The target is the MPN domain of UPF0758 protein FN0909 from Fusobacterium nucleatum subsp. nucleatum: KISNKDILLKYLRNKIGYEEIEKFYVIYLSSSNEVIEFEENSVGTLDRSSVYPREIYKKVINLNAKSIILAHNHPSDNITPSKSDIELTNEIAKGLKNFGALLIEHIIITKNSYFSFLEEGLI

The starting design is a minibinder of 70 residues: MKEKAVKAVKSILEDFLKGEDPKEAFEELKQYPDPYPYIGMFVWYKDGKRSPKGREEFIKLAKEYIEENS

Folding the sequences together gives this model.
Amino acid sequence: KISNKDILLKYLRNKIGYEEIEKFYVIYLSSSNEVIEFEENSVGTLDRSSVYPREIYKKVINLNAKSIILAHNHPSDNITPSKSDIELTNEIAKGLKNFGALLIEHIIITKNSYFSFLEEGLI
Amino acid sequence: MKEKAVKAVKSILEDFLKGEDPKEAFEELKQYPDPYPYIGMFVWYKDGKRSPKGREEFIKLAKEYIEENS
């Protein structure tokens, strides 16, 4: 399957798609969709408690970003978002909107596939 | 769009291997309303410049992409 995101998906798969723990990646974009910064958010924890929306908002404000892309992997190779994935995504999207910024995409990447929150209508 | 993305990736890789700035190829990619090819290539390119390992990964992935989509 070829999508408009093929190049980015290959990158994300290379960077986190084979990881044995869940890792988060954030890409911060300007109003013209230029990449301001991108970072892996894996601070040595094995759970989602290391992903804090407050820290994302702080970075968005400091970088003057206008939108972000979220990505994370599922070591299980299951692309189905968990309830926690959905709740976190909705929380971040809502918070960003209050600052005049947008969550434009959340990708779950695995060894063999991906799930796009945008393509599936969840954001 | 696929053919244009492959052409842009070829140009970016060529400039990268020569040590030249791929600014013009990125500017061409930015002309498309769809931002994802640009975003993907940019993060690859930036990681590729950070270390010898990143360089090898970028070259391998760019060549693989060209091969798979040509």

The site on the target combines a helix carrying I7, L8, K10, Y11, N14 and K15 with strand residues I27, L29, F38 and I69. Loops around N4, N33 to V35, and I104 complete it. The binder faces this surface mainly with its third helix.

The structures and the effects alike come from computational prediction, and none has been confirmed by experiment. Each mutant is made from, and compared with, the best design so far, called the template.

Binder Y36 rests against target N4, K5, L8 and I69, and binder M41 against target I7. Does Y36P/M41F, in the third helix, damage the interface?

Prediction: Yes, binding likely suffers badly. F41 still reaches target I7, but P36 has no lasting contact and the binder shifts. Losing the tyrosine ring is a plausible cause, although the two substitutions cannot be judged separately.

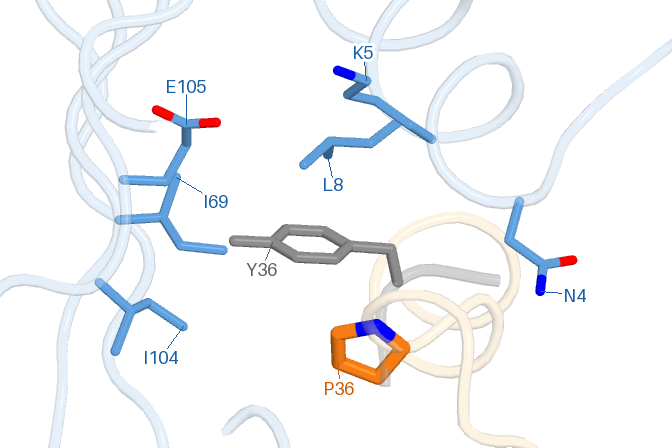
Y36P, with the old side chain in gray, the new in orange, and target residues including N4, K5, L8 and I69 in blue. Throughout, dashed lines are the polar contacts of just the one model drawn; only those that persist from model to model count as bonds in the text.

Binder M41 lies against the nonpolar side chain of target I7. What is the expected affinity change for M41Q?

Prediction: A large decrease. The binder can no longer be placed reliably on the target. Glutamine is close to methionine in size, so its polar amide is the likelier problem beside isoleucine.

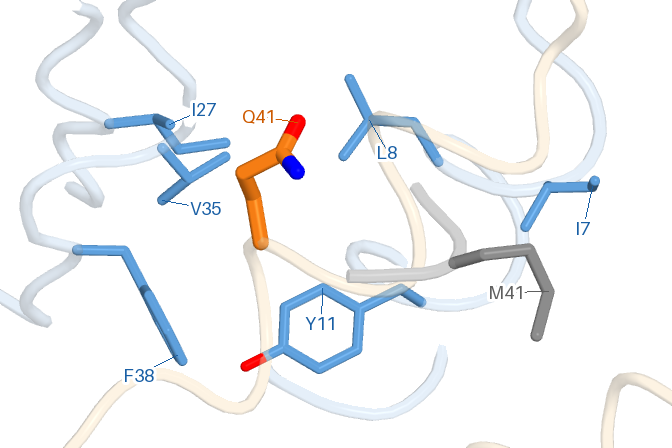
M41Q laid onto the template's pose, near target I7, L8 and Y11.

In the binder's third helix, P37 only grazes target N4 and I7, while V43 meets target Y11 and F38. Is it true that P37N/V43L would leave binding unaffected?

Prediction: No, binding is expected to rise, and this mutant becomes the template. N37 hydrogen bonds to the backbone of target D6 and I7, which proline cannot do, and L43 keeps both aromatic neighbors. The new bonds, leucine's longer reach, or both may be responsible.

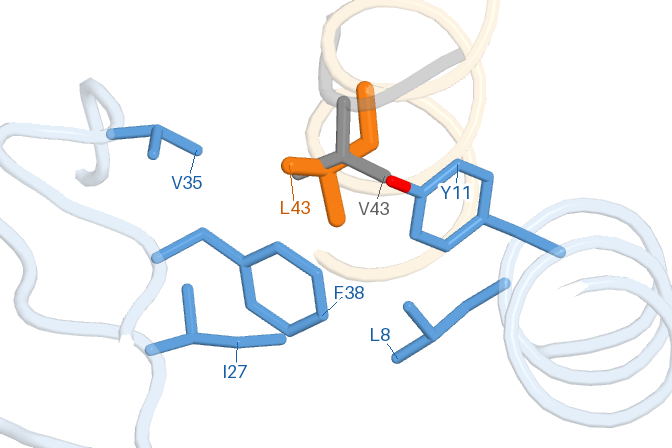
V43L among target L8, Y11, I27, V35 and F38.

Binder I39, in the same helix, sits on target I27, L29 and V35. Does I39E harm the interface?

Prediction: Yes, binding likely suffers severely, and no dependable arrangement of the complex emerges. A carboxylate on this hydrophobic patch would probably shed water without finding a partner for its charge.

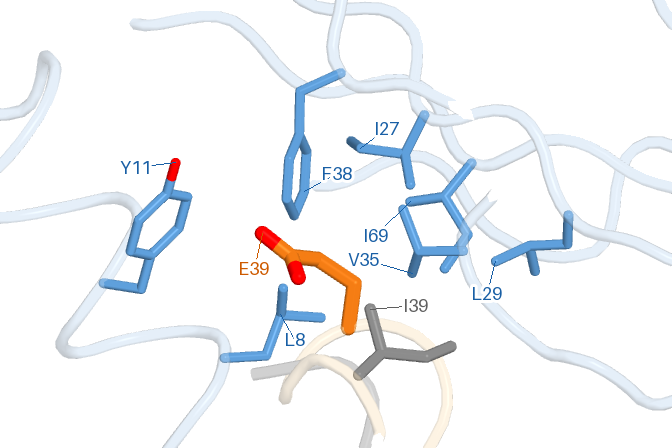
I39E with target I27, L29, V35 and I69.

From the binder's fourth helix, Y65 touches target I7. How is affinity expected to change with Y65P?

Prediction: A large decrease. P65 loses the contact, and new ones between binder K30 and Y38 and target E34 do not compensate. Proline lacks a backbone amide hydrogen, so it may also disturb the helix.

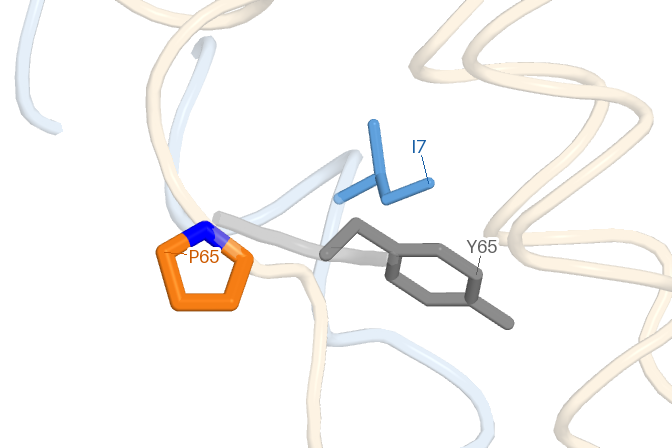
Y65P beside target I7.

In this template, binder M41 still leans on target I7. Would M41K leave binding unaffected?

Prediction: No, modelled binding drops sharply, and the binder's placement becomes uncertain. Together with glutamine, lysine suggests that a long, flexible side chain is not enough here unless it is also nonpolar.

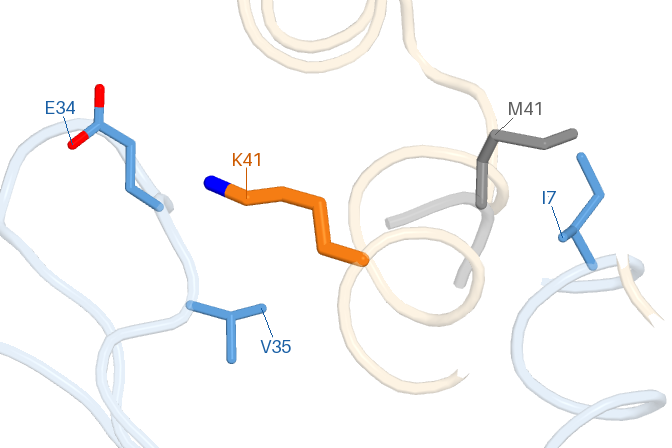
M41K laid onto the template's pose, with target I7, E34 and V35.

Binder W44 lies along the target helix at K10, Y11 and N14 and hydrogen bonds to the backbone of I7. Does W44H damage the interface?

Prediction: Yes, binding likely suffers greatly. H44 contacts only target Y11, forming a hydrogen bond to its backbone. The smaller, more polar ring probably covers too little of the helix.

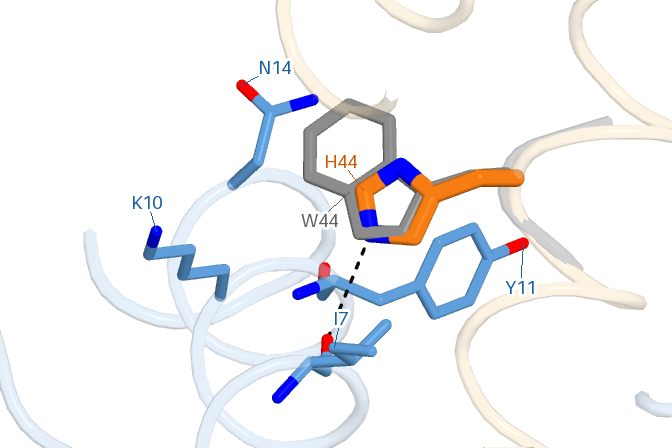
W44H with target I7, K10, Y11 and N14.

Binder I39 covers target I27, L29 and V35. What is the expected affinity change for I39V?

Prediction: A decrease. V39 touches the same target residues, but with one carbon fewer it presumably fills the space less snugly. Keeping the same neighbors does not guarantee the same fit.

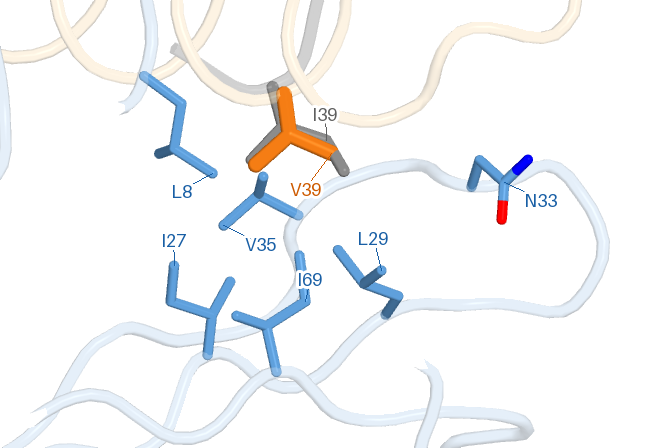
I39V among target I27, L29, V35 and I69.

Binder N37 hydrogen bonds to the main chain of target D6 and I7. Is it true that N37Q would make no difference to binding?

Prediction: No, binding is expected to drop. Q37 gives up those bonds and rests against target N4. Hydrogen bonds depend on distance and angle, and the extra methylene probably carries the amide out of position.

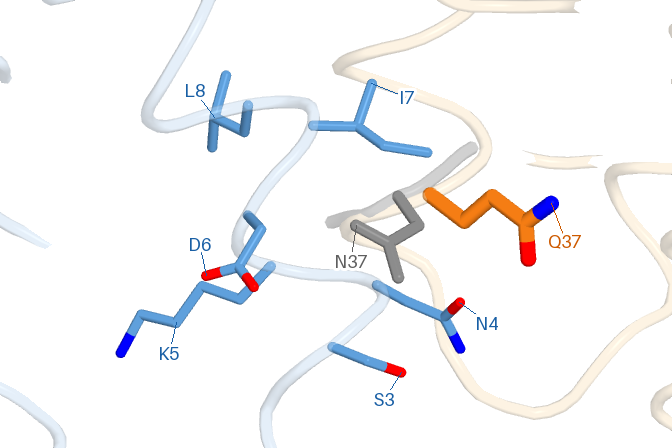
N37Q beside target residues S3 through L8.

Binder F42, in the third helix, touches V35 in a target loop. Does F42Q damage the interface?

Prediction: No, it likely benefits binding, and Q42 joins the template. The glutamine hydrogen bonds to the backbone of target N33 and V35 while contacting E34 and V35. This loop seems to offer polar backbone groups that a phenyl ring leaves unused.

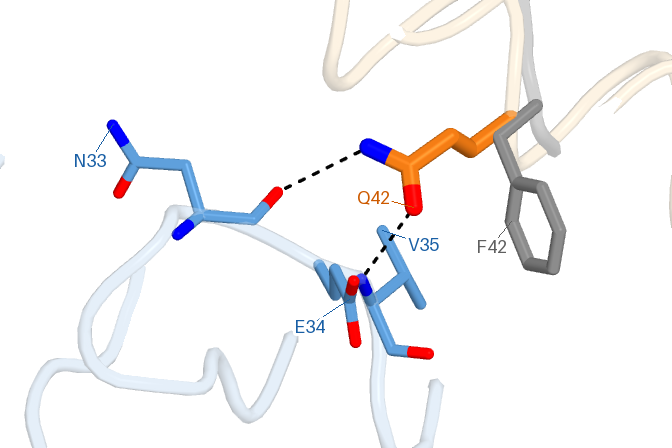
F42Q with target N33, E34 and V35.

Binder Y36 now contacts target K5, L8, I69 and E105, and binder I39 meets target L29, N33 and I69. What affinity change is expected for Y36F/I39K?

Prediction: A large decrease. F36 keeps the tyrosine's neighbors and adds target I104 and L118, whereas K39 loses target I69. Given I39E, charge on the hydrophobic patch is the likelier cause, though the missing hydroxyl could contribute.

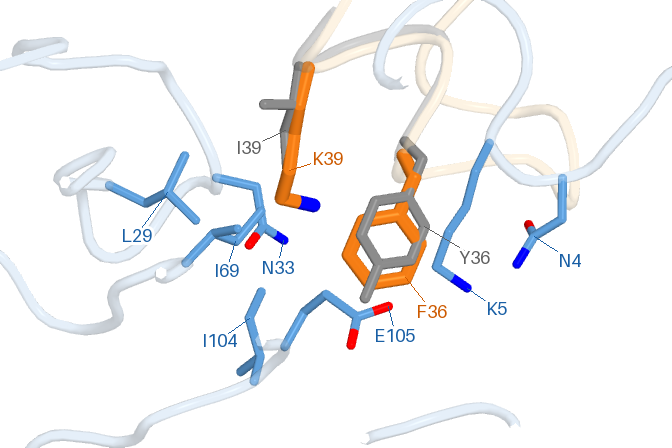
Y36F/I39K with target K5, L29, N33, I69, I104 and E105.

Binder L43 nestles among target Y11, V35 and F38. Would binding be unaffected by L43F?

Prediction: No, computed binding falls steeply. The binder moves, leaving F43 without a stable contact. A rigid ring may not fit the space that accommodates leucine.

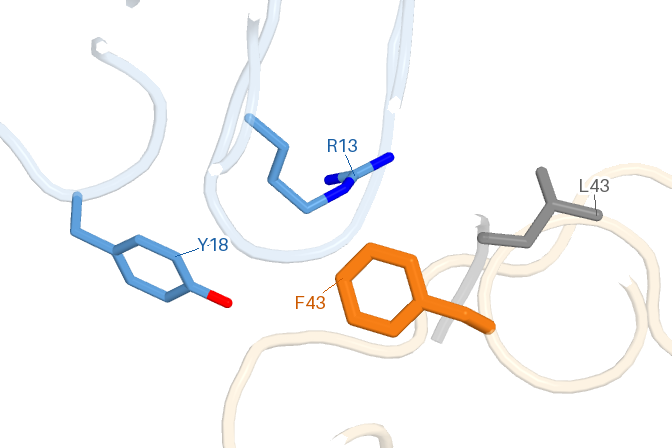
L43F, with the old binder laid onto the new pose and target R13 and Y18 drawn.

Binder P33, in the loop before the third helix, makes no consistent contact with the target. Does P33M harm the interface?

Prediction: No, binding likely improves, and M33 is carried forward in the template. It reaches target I7, probably extending the nonpolar cover from binder M41 and Y65. Binder N37 also gains a hydrogen bond to the backbone of target N4, and binder K30 a salt bridge to target E34, so the benefit may be partly indirect.

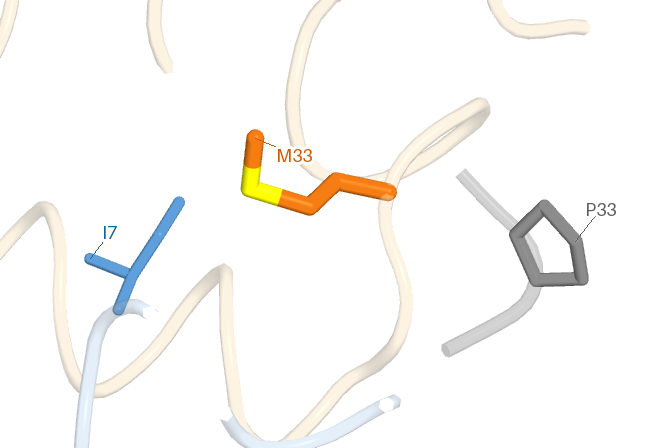
P33M beside target I7, with the old binder laid onto the new pose.

Binder L43 is now surrounded by target Y11, I27, V35 and F38. What is the expected affinity change for L43W?

Prediction: A large decrease. W43 loses target V35 but adds L8 and L12, and it hydrogen bonds to Y11. These contacts alone do not explain the result, though the bulky indole may crowd the site.

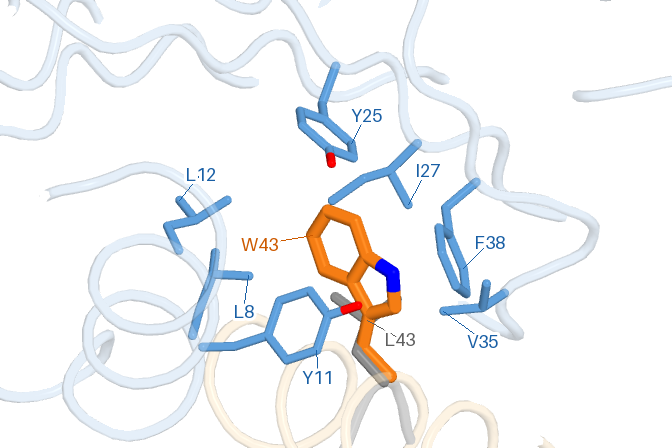
L43W among target L8, Y11, L12, I27 and F38.

Further along the third helix, binder K46 touches target V35. Is it true that K46G would leave binding unaffected?

Prediction: Yes, modelled binding is essentially unaffected. G46 loses the contact, which suggests that it contributes little. The template keeps K46.

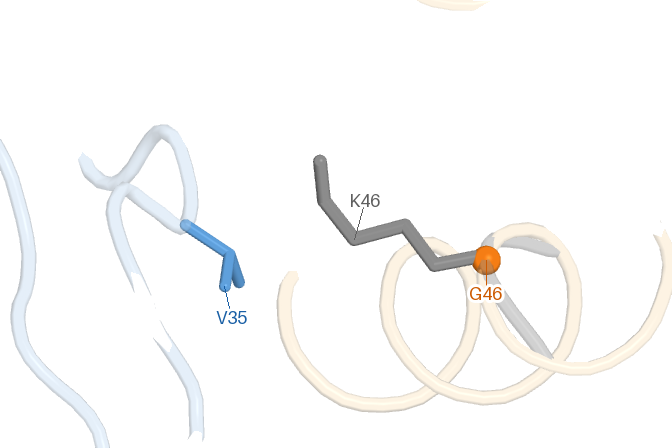
K46G beside target V35.

Binder L43 has target Y11, I27, V35 and F38 as neighbors. Does L43H damage the interface?

Prediction: Yes, binding likely suffers, though less than with phenylalanine or tryptophan. H43 retains all these neighbors, but a flat, polar ring probably suits their largely nonpolar surface less well than leucine does.

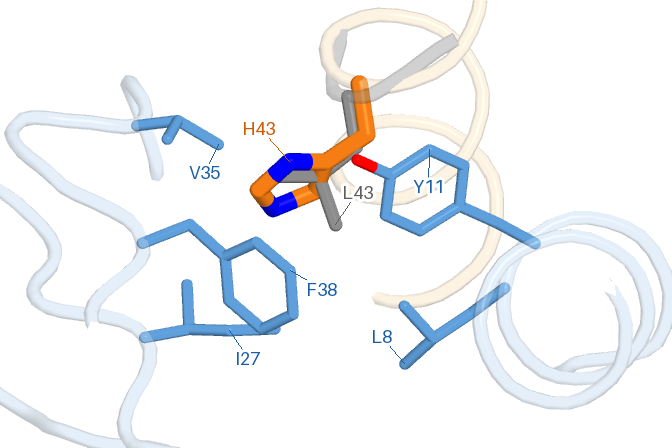
L43H among target Y11, I27, V35 and F38.

Binder E68, in the fourth helix, only brushes target K10. How is affinity expected to change with E68H?

Prediction: No change to speak of. H68 forms no lasting contact, and the glutamate apparently has little to lose in this template. E68 stays.

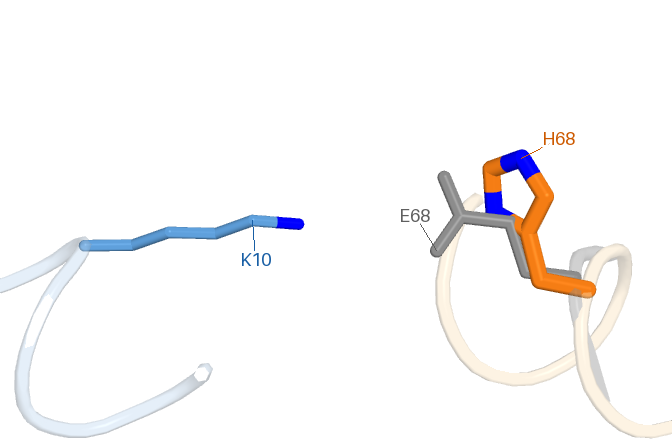
E68H near target K10.

Binder W44 spans target K10, Y11 and N14, with a hydrogen bond to the backbone of I7. Would W44F leave binding as it is?

Prediction: Yes, computed binding is about the same, and the template keeps W44. F44 lies against target I7, K10 and Y11 without the hydrogen bond. Set beside W44H, this suggests that nonpolar ring surface matters more than the bond, although a new salt bridge from binder E64 to target K10 may help.

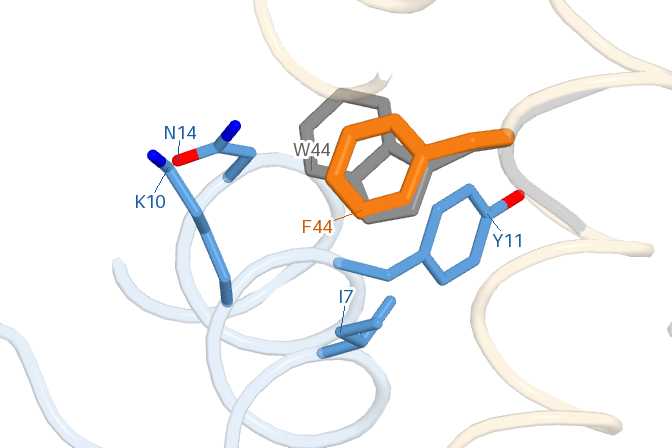
W44F with target I7, K10, Y11 and N14.

Binder M33 reaches from its loop to target I7. Does M33K damage the interface?

Prediction: Yes, binding likely suffers heavily. K33 makes no stable contact, and the salt bridge between binder K30 and target E34 disappears. As at binder position 41, a charged tip appears poorly suited to covering isoleucine.

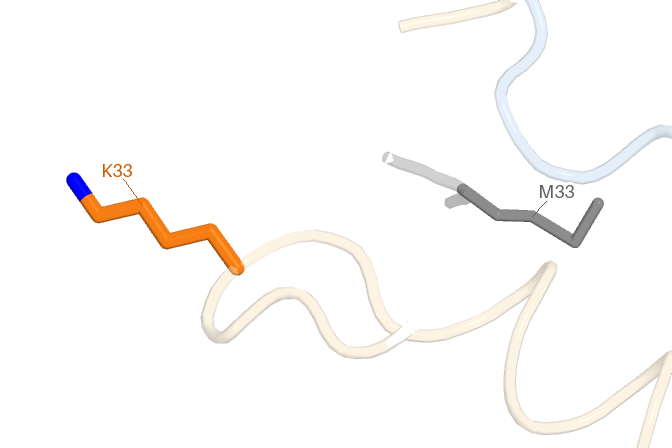
M33K, with the old binder laid onto the new pose and no target residue close enough to be drawn.

The best design overall is P33M/P37N/F42Q/V43L, which has a confidently modelled interface and is predicted to bind far better than the start: MKEKAVKAVKSILEDFLKGEDPKEAFEELKQYMDPYNYIGMQLWYKDGKRSPKGREEFIKLAKEYIEENS

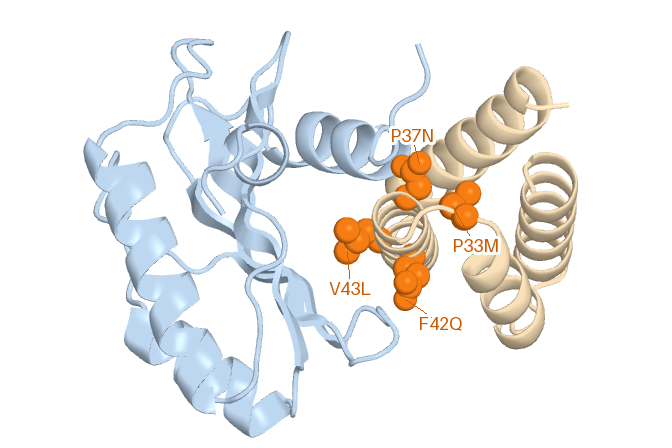
The whole final complex, with the target in pale blue, the binder in pale orange and side chains that differ from the start as orange spheres.

Against this target, the predictions favor a helix with a closely fitted hydrophobic center. Isoleucine does best at binder position 39, over target L29 and I69, and leucine at 43, among target Y11, I27, V35 and F38. Binder position 44 takes tryptophan or phenylalanine along the target helix, while binder M33, M41 and Y65 gather around target I7. Binder Y36 contacts a broad surface around target L8 and I69, although no mutant isolates its contribution.

Where the target offers backbone groups, the predictions favor amides: asparagine at binder position 37, facing target S3 to I7, and glutamine at 42, facing target N33 to V35. Binder positions 46 and 68 appear more forgiving. The choices predicted to weaken the binder are charge at 33, 39 or 41, glutamine at 37 or 41, a shorter side chain at 39, aromatic rings at 43, histidine at 44, and proline at 65 and possibly 36.